Interviewer: The target is a bacterial KaiB domain-containing protein.

Its sequence is: MTQQALFKFRLYVAGDALNSVQARTNLTALCLIYLAERHEIEIVDVFLEPKRALSDGIFMTPTLVRLAPMPARSIVGNLSQTQPLLQALGLEVPAL

The starting nanobody is: QLQLVESGGGLVQAGGSMRLSCAASGTLFSTYMGWHRQAPGKQRELVARIGVRSTYYDDSVKGRFTISRDNTKNTVYLQMNSLKVEDTAVYYCAASWEFSSRGDSAYYQYWGQGTQVTVSS

Computed backbone of the complex, before any changes:
């Protein structure tokens, strides 16, 4: 049985900070549009798991990491600009 | 809005089995569904979670509880076997578009009303 490739994301957030809430919202919307049923999103709150964020090398929030497919990619910010985000994640939509 | 309704709770003797159901008012594709429980005087804790290709169980229930999903019925189940008195709690079904590995309830966007499970000795 062949299944489509799964995109695995981790989003490091700082509690309910505005940029963190925006990043969660924007990532979810992007995934539902372009990666329906092909994504997983893990949230890591740096206030709840500070050692994990530090050991992962995360010094700014929000930070998105694409863990799969390889290689890993990181994007800092609230993910508000869709085209740069799609390009950074390797998700260009054909014109047709 | 997605609405979640739990059912199947009740009274059971220790060693017994019980199956909880969580029916959703809409589609559950691409969601994480979790069962949480809250015993009197304790904080709500994640018991089991099912995602697209993964499951998680708290160590206290591993091997005894099984989470499953029927996307055609928009329903998630929790089969609870070998029940113990310490499993007594209100069980809540929850759903979100993302998950937290620590099971933090703040990241679940939709919650059911809860169903009581009471395990008597």
């Amino acid at each position: 049985m062949t299944q489509q490739a799964l995109f695995k994301f981790r989003l490091y957030v700082a509690g309910d900070a505005l940029n963190s809430v925006q990043a969660r919202t924007n990532l979810t919307a992007l995934c539902l549009i372009y990666l329906a049923e092909r994504h997983e999103i893990e949230i890591v709150d740096v206030f709840l798991e500070p050692k994990r964020a530090l050991s992962d090398g995360i010094f700014m929030t929000p930070t998105l990491v694409r863990l799969a497919p390889m290689p890993a990619r990181s994007i800092v910010g609230n993910l508000s600009q869709t085209q740069p985000l799609l390009q950074a994640l390797g998700l260009e939509v054909p014109a047709l | 809005q997605l609405q979640l309704v739990e059912s199947g709770g009740g009274l059971v003797q220790a060693g017994g089995s019980m199956r909880l159901s969580c029916a959703a008012s809409g589609t559950l594709f691409s969601t994480y569904m979790g069962w949480h429980r809250q015993a009197p005087g304790k904080q709500r804790e994640l018991v089991a979670r099912i995602g697209v290709r993964s499951t998680y169980y708290d160590d206290s229930v591993k091997g005894r509880f099984t989470i499953s999903r029927d996307n055609t019925k928009n329903t998630v189940y929790l089969q609870m076997n070998s029940l113990k008195v310490e499993d007594t709690a209100v069980y809540y079904c929850a759903a979100s578009w993302e998950f937290s590995s620590r099971g933090d309830s703040a990241y679940y966007q939709y919650w059911g009303q809860g169903t009581q499970v009471t395990v008597s000795s």

Designer: None of these binders has been made or tested; their structures and binding effects are all predictions.

Interviewer: Is the F99R variant predicted to retain less affinity than the starting design?

Designer: Yes, it retains less, so the start remains our reference, the best design so far. In the binder's CDR3, F99 makes backbone-to-backbone hydrogen bonds with target strand residues I41 and I43 and rests against I41 and E42. Arginine yields no reliable pose, perhaps because the ring helps seat that pairing.

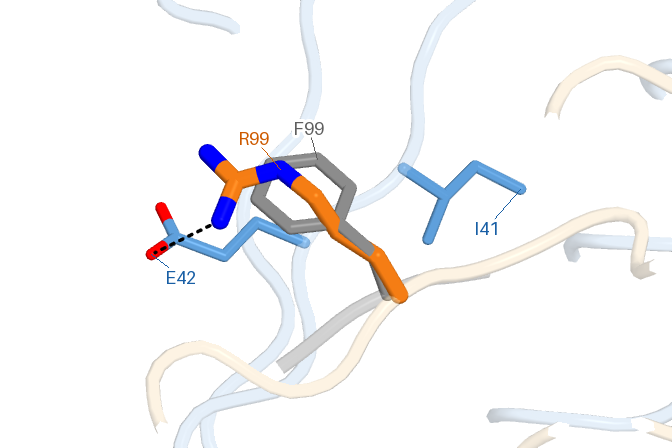
F99R beside target I41 and E42, with the old side chain gray, the new one orange and target residues blue. The close-ups each come from a single predicted structure, whose polar contacts are dashed; the text goes by what most predictions agree on, which may be fewer bonds.

Interviewer: Is the variant with V52M, F99H and Y107Q a poorer binder in the predictions?

Designer: Yes, a poorer one. It replaces F99, CDR2's V52, which grazes target E37 and H39, and CDR3's Y107, which lies against target R24 and I43 and hydrogen-bonds to D45. Lost aromatic packing may matter, but the pose is uncertain and no substitution is isolated.

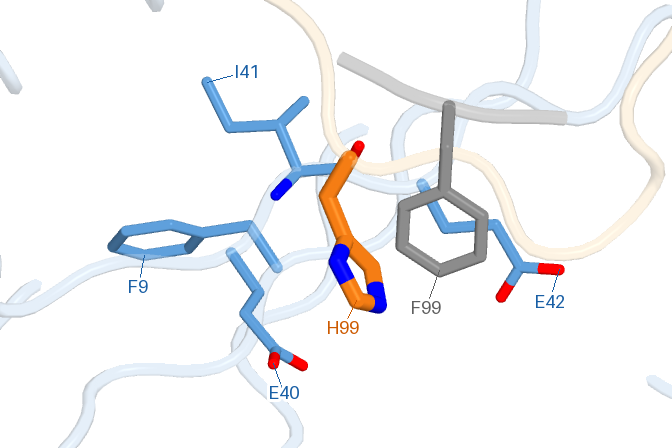
F99H, overlaid on the reference pose, with target F9, E40, I41 and E42.

Interviewer: If the binder carried R53H, S101G and R102L, would its predicted binding get stronger?

Designer: No, it would weaken instead. Binder R53 hydrogen-bonds to the target's Q4 backbone and touches L6, while binder S101 bonds to target E42 and binder R102 meets target E49. Without a dependable new pose, I cannot say which change matters.

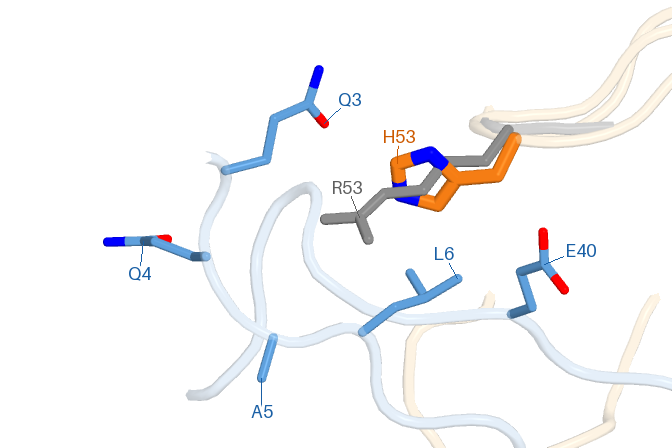
R53H, overlaid on the reference pose, near target Q4, L6 and E40.

Interviewer: Rate R53Q, S54N and F99W together as positive, negative or null for predicted affinity.

Designer: Negative, most likely. Binder S54 only brushes target E40, whereas binder R53 and F99 make firmer contacts. Disturbing those could explain it, though the variant's placement is unresolved.

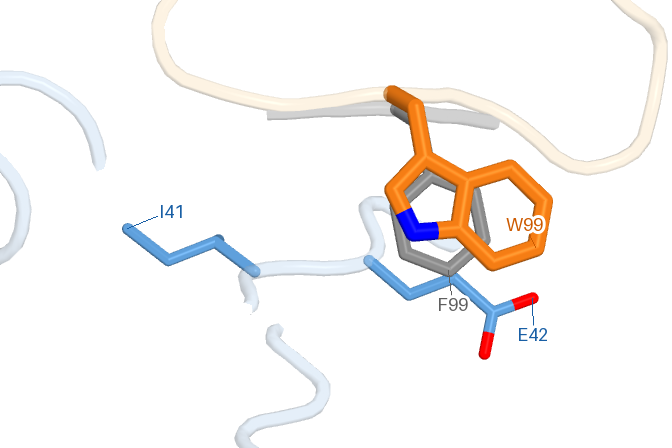
F99W beside target I41 and E42.

Interviewer: Is E98Y expected to retain less affinity than the reference?

Designer: No, it holds more and becomes the reference. Binder E98, in CDR3, forms a salt bridge with target R24 and touches I41 and I43. Tyrosine keeps the isoleucine contacts and both hydrogen-bonds to and lies against R24. A ring with a polar tip seems to suit this partly hydrophobic patch better than a charge.

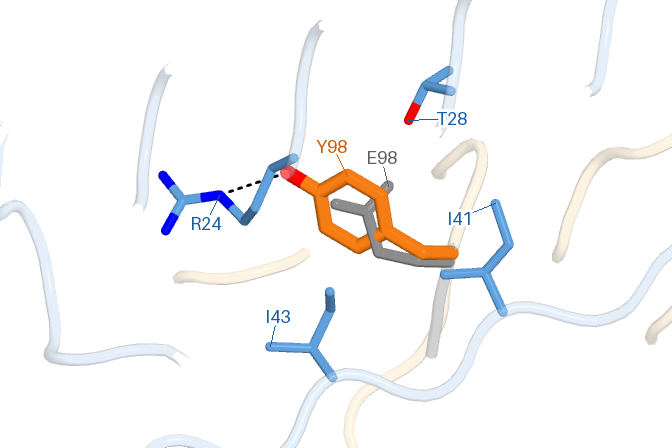
E98Y among target R24, T28, I41 and I43.

Interviewer: Do S30R, S54K and Y98N make a poorer predicted binder?

Designer: Yes, a far poorer one, with no trustworthy pose. Asparagine removes the ring covering target R24, I41 and I43. The other substitutions put long, positive side chains where serines bond to the target's E37 backbone and skim E40, so the blame may be shared.

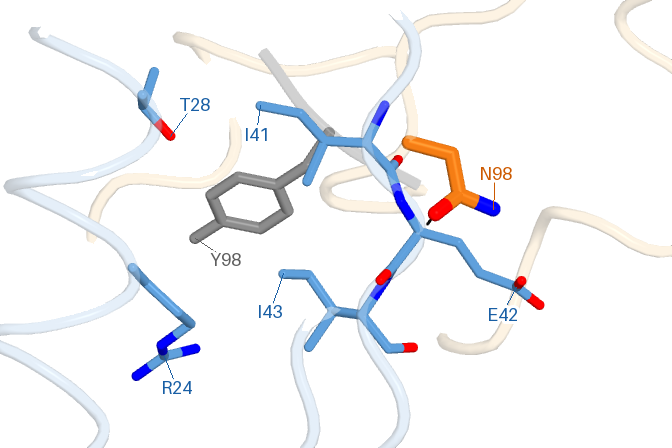
Y98N with target R24, T28, I41, E42 and I43.

Interviewer: With Y98V alone, would modelled binding strengthen?

Designer: No, it would weaken. Valine still touches target I41 and I43 but loses R24, suggesting that tyrosine's reach to the arginine counts.

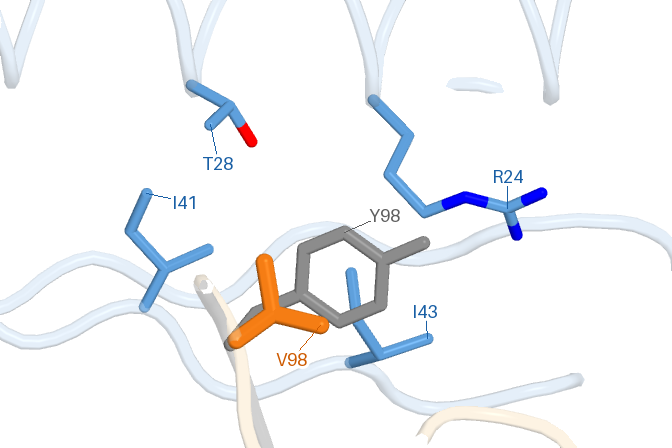
Y98V facing target R24, T28, I41 and I43.

Interviewer: How do you rate R102H for predicted affinity?

Designer: Null, most likely, so the binder keeps R102. Either side chain leans on target E49, and arginine's full positive charge appears dispensable.

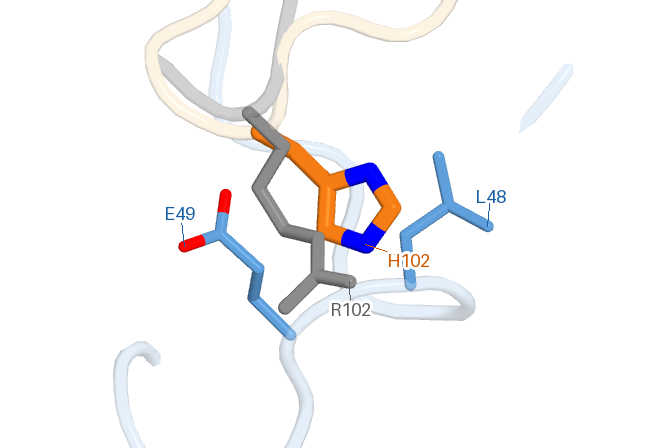
R102H near target L48 and E49.

Interviewer: Does D104V retain less computed affinity?

Designer: No, about the same, and it is not carried forward. Aspartate and valine at this CDR3 position both contact target L48, and the more hydrophobic option brings no evident benefit.

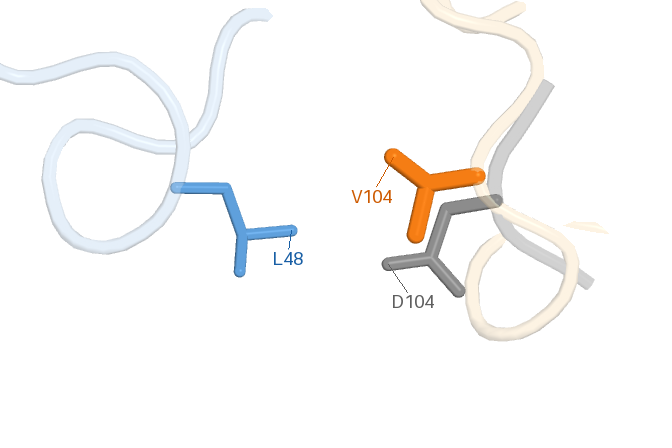
D104V beside target L48.

Interviewer: Is the variant with W97L, F99W and R102S predicted to be a poorer binder?

Designer: Yes, poorer. Binder L97 still meets target helix residues T28 and L32, and binder S102 still meets target E49. The binder's W99 preserves the backbone pairing but loses packing against target I41, while its Y98 gains contact with target T28. A looser hydrophobic fit is plausible, though no single cause is isolated.

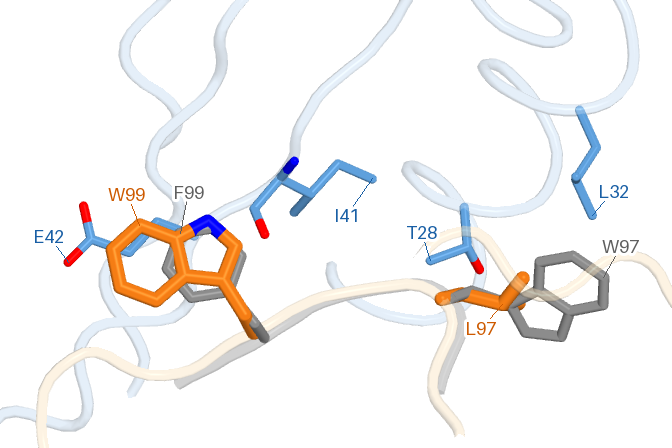
F99W and W97L with target T28, L32, I41 and E42.

Interviewer: Would W97M, S100H and S101H strengthen predicted binding?

Designer: No, it would weaken greatly. In the reference, W97 covers target T28 and L32, S100 grazes target I43, and S101 hydrogen-bonds to target E42, E49 and R52. Losing the broad ring or crowding the loop might be responsible, but there is no credible pose to check.

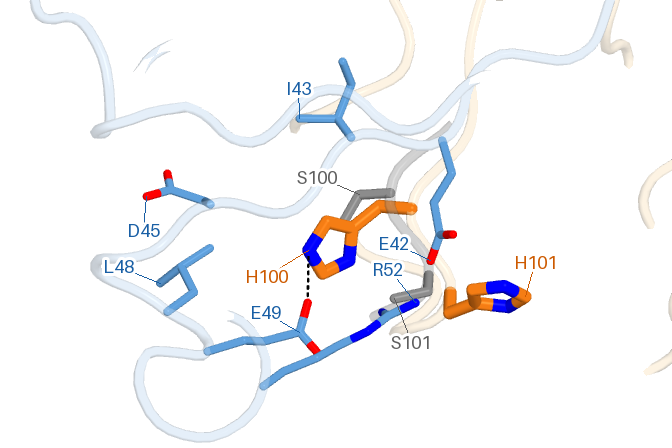
S101H and S100H near target E42, I43, E49 and R52.

Interviewer: Is Y107S positive, negative or null for modelled affinity?

Designer: Negative, most likely. Tyrosine spans target R24, I43 and D45 and hydrogen-bonds to D45. Serine holds no lasting contact, presumably because it is too short. Target L48 also exchanges binder D104 for R102 as its partner.

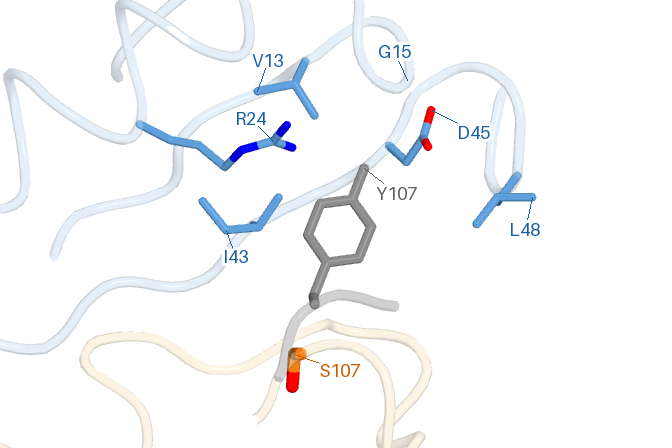
Y107S with target R24, I43, D45 and L48.

Interviewer: Is F99E expected to retain less affinity?

Designer: Yes, far less, and its pose is unsettled. Glutamate could in principle make the same backbone bonds, but it would put a negative charge where the ring meets the target's hydrophobic I41 and acidic E42, probably suiting neither.

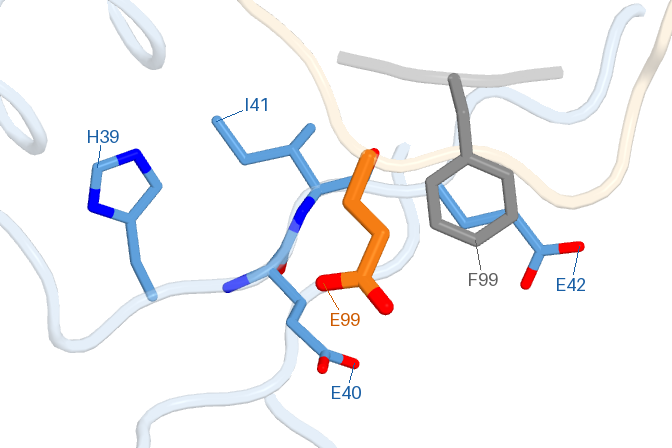
F99E, overlaid on the reference pose, along target H39, E40, I41 and E42.

Interviewer: Is Y98A a poorer binder in the predictions?

Designer: Yes, much poorer, with no convincing placement. Alanine probably gives up both target R24 and much of the I41 and I43 packing that valine preserves.

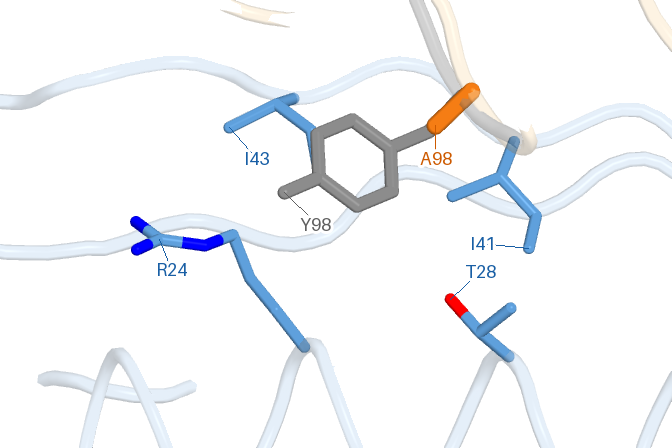
Y98A opposite target R24, T28, I41 and I43.

Interviewer: If the binder carried W97I, Y98E and S100M, would computed binding get stronger?

Designer: No, it would fall sharply. Binder position 98 reverts to the less favored glutamate, while its neighbors change beside target T28, L32 and I43. No reliable pose shows what those additional changes contribute.

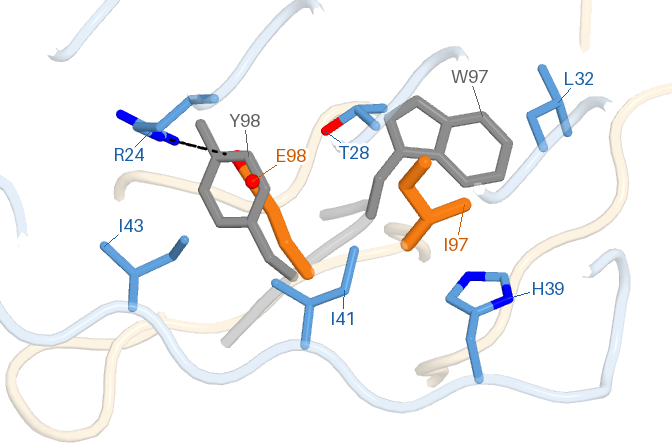
Y98E and W97I with target R24, T28, L32, I41 and I43.

Interviewer: Rate Y32F, S100T and S101R together for predicted affinity.

Designer: Strongly positive, most likely, and this becomes the reference. In CDR1, F32 stays against target E40 but loses tyrosine's hydrogen bond to the I41 backbone. Binder T100, with its extra methyl, packs against target I43, which serine only skims. Binder R101 trades serine's hydrogen bonds for contact with target R52, despite their like charges.

The binder's V52 also gains packing with target L6 and E37 and a backbone hydrogen bond to E40, while binder R102 leaves target E49. Closer seating along the strand may outweigh the losses, but no substitution earns the credit alone.

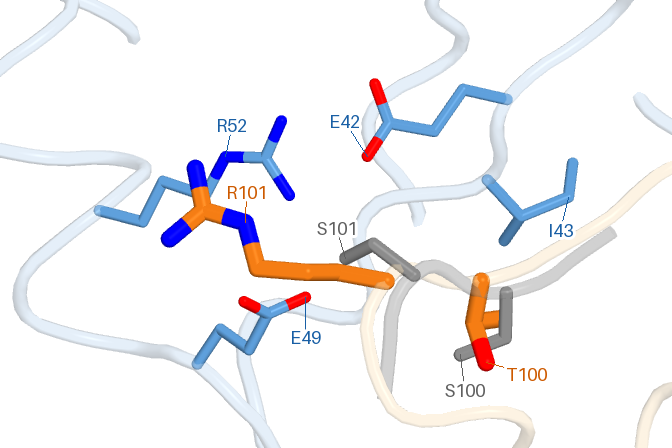
S101R and S100T beside target E42, I43, E49 and R52.

Interviewer: Does T31P retain less modelled affinity?

Designer: No, about the same, so threonine stays in CDR1. Proline replaces a hydrogen bond to target H39 with packing, and binder V52 loses target E37. The changes may be minor or may cancel.

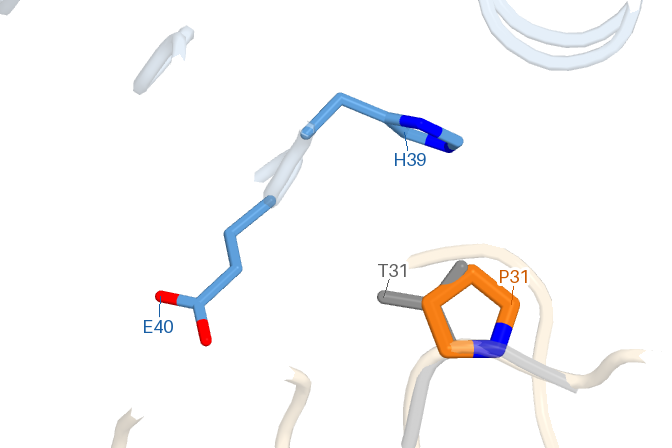
T31P near target H39 and E40.

Interviewer: Is S30M predicted to be a poorer binder?

Designer: No, it is a better binder and becomes the reference. In this background, neither serine nor methionine at this CDR1 position contacts the target consistently, so the contacts do not explain the gain.

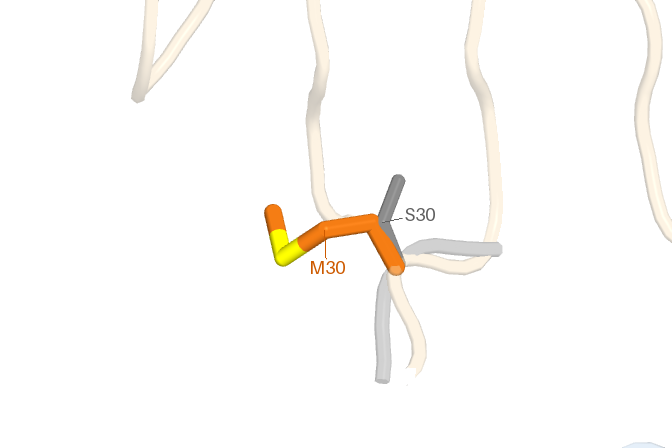
S30M, with no target residue close enough to draw.

Interviewer: Would Y107E strengthen predicted binding?

Designer: No, it would weaken severely, leaving no dependable pose. Like serine, glutamate removes the ring lying across target R24, I43 and D45. It may also repel D45, to which tyrosine hydrogen-bonds.

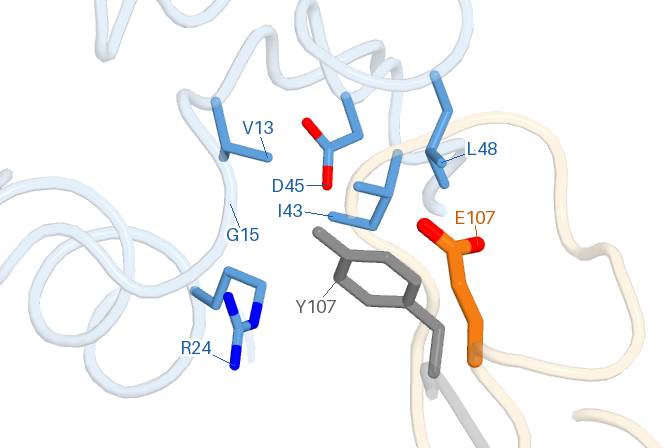
Y107E, overlaid on the reference pose, with target R24, I43, D45 and L48.

Interviewer: Which design ranks best overall?

Designer: The one carrying S30M, Y32F, E98Y, S100T and S101R. It is predicted to bind far better than the start, with a confidently modelled interface.

Its sequence is: QLQLVESGGGLVQAGGSMRLSCAASGTLFMTFMGWHRQAPGKQRELVARIGVRSTYYDDSVKGRFTISRDNTKNTVYLQMNSLKVEDTAVYYCAASWYFTRRGDSAYYQYWGQGTQVTVSS

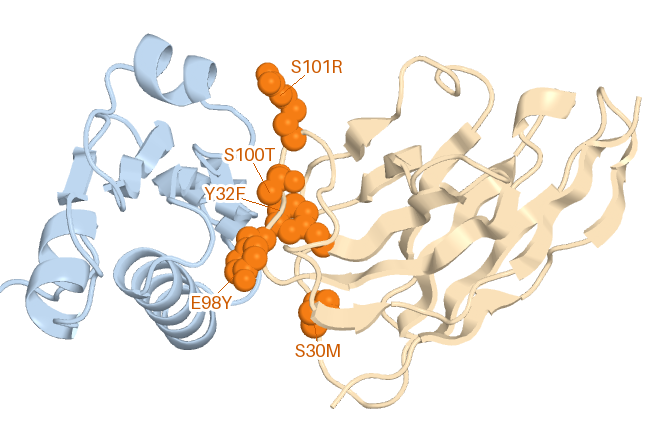
The final complex, with the target pale blue, the binder pale orange and side chains that differ from the start as orange spheres.

Interviewer: What does this target want from a binder?

Designer: The predictions favor a CDR3 that pairs its backbone with the target strand at I41 and I43 and surrounds it with aromatic side chains. That means phenylalanine at binder position 99, tyrosine at 98 to reach target R24, and tyrosine at 107 to reach target D45. Binder W97 covers target T28 and L32, though it is only ever changed alongside other residues.

They also favor binder F32, T100 and R101 as a set, with R101 forming a salt bridge to target E49 in the final model, and M30 for reasons that remain unclear. CDR2 adds hydrogen bonds to target Q4 and E40, while binder positions 31, 102 and 104 tolerate the single substitutions tried. The predictions argue against shrinking 98 or 107, placing either charge at 99, or using glutamate in place of either tyrosine.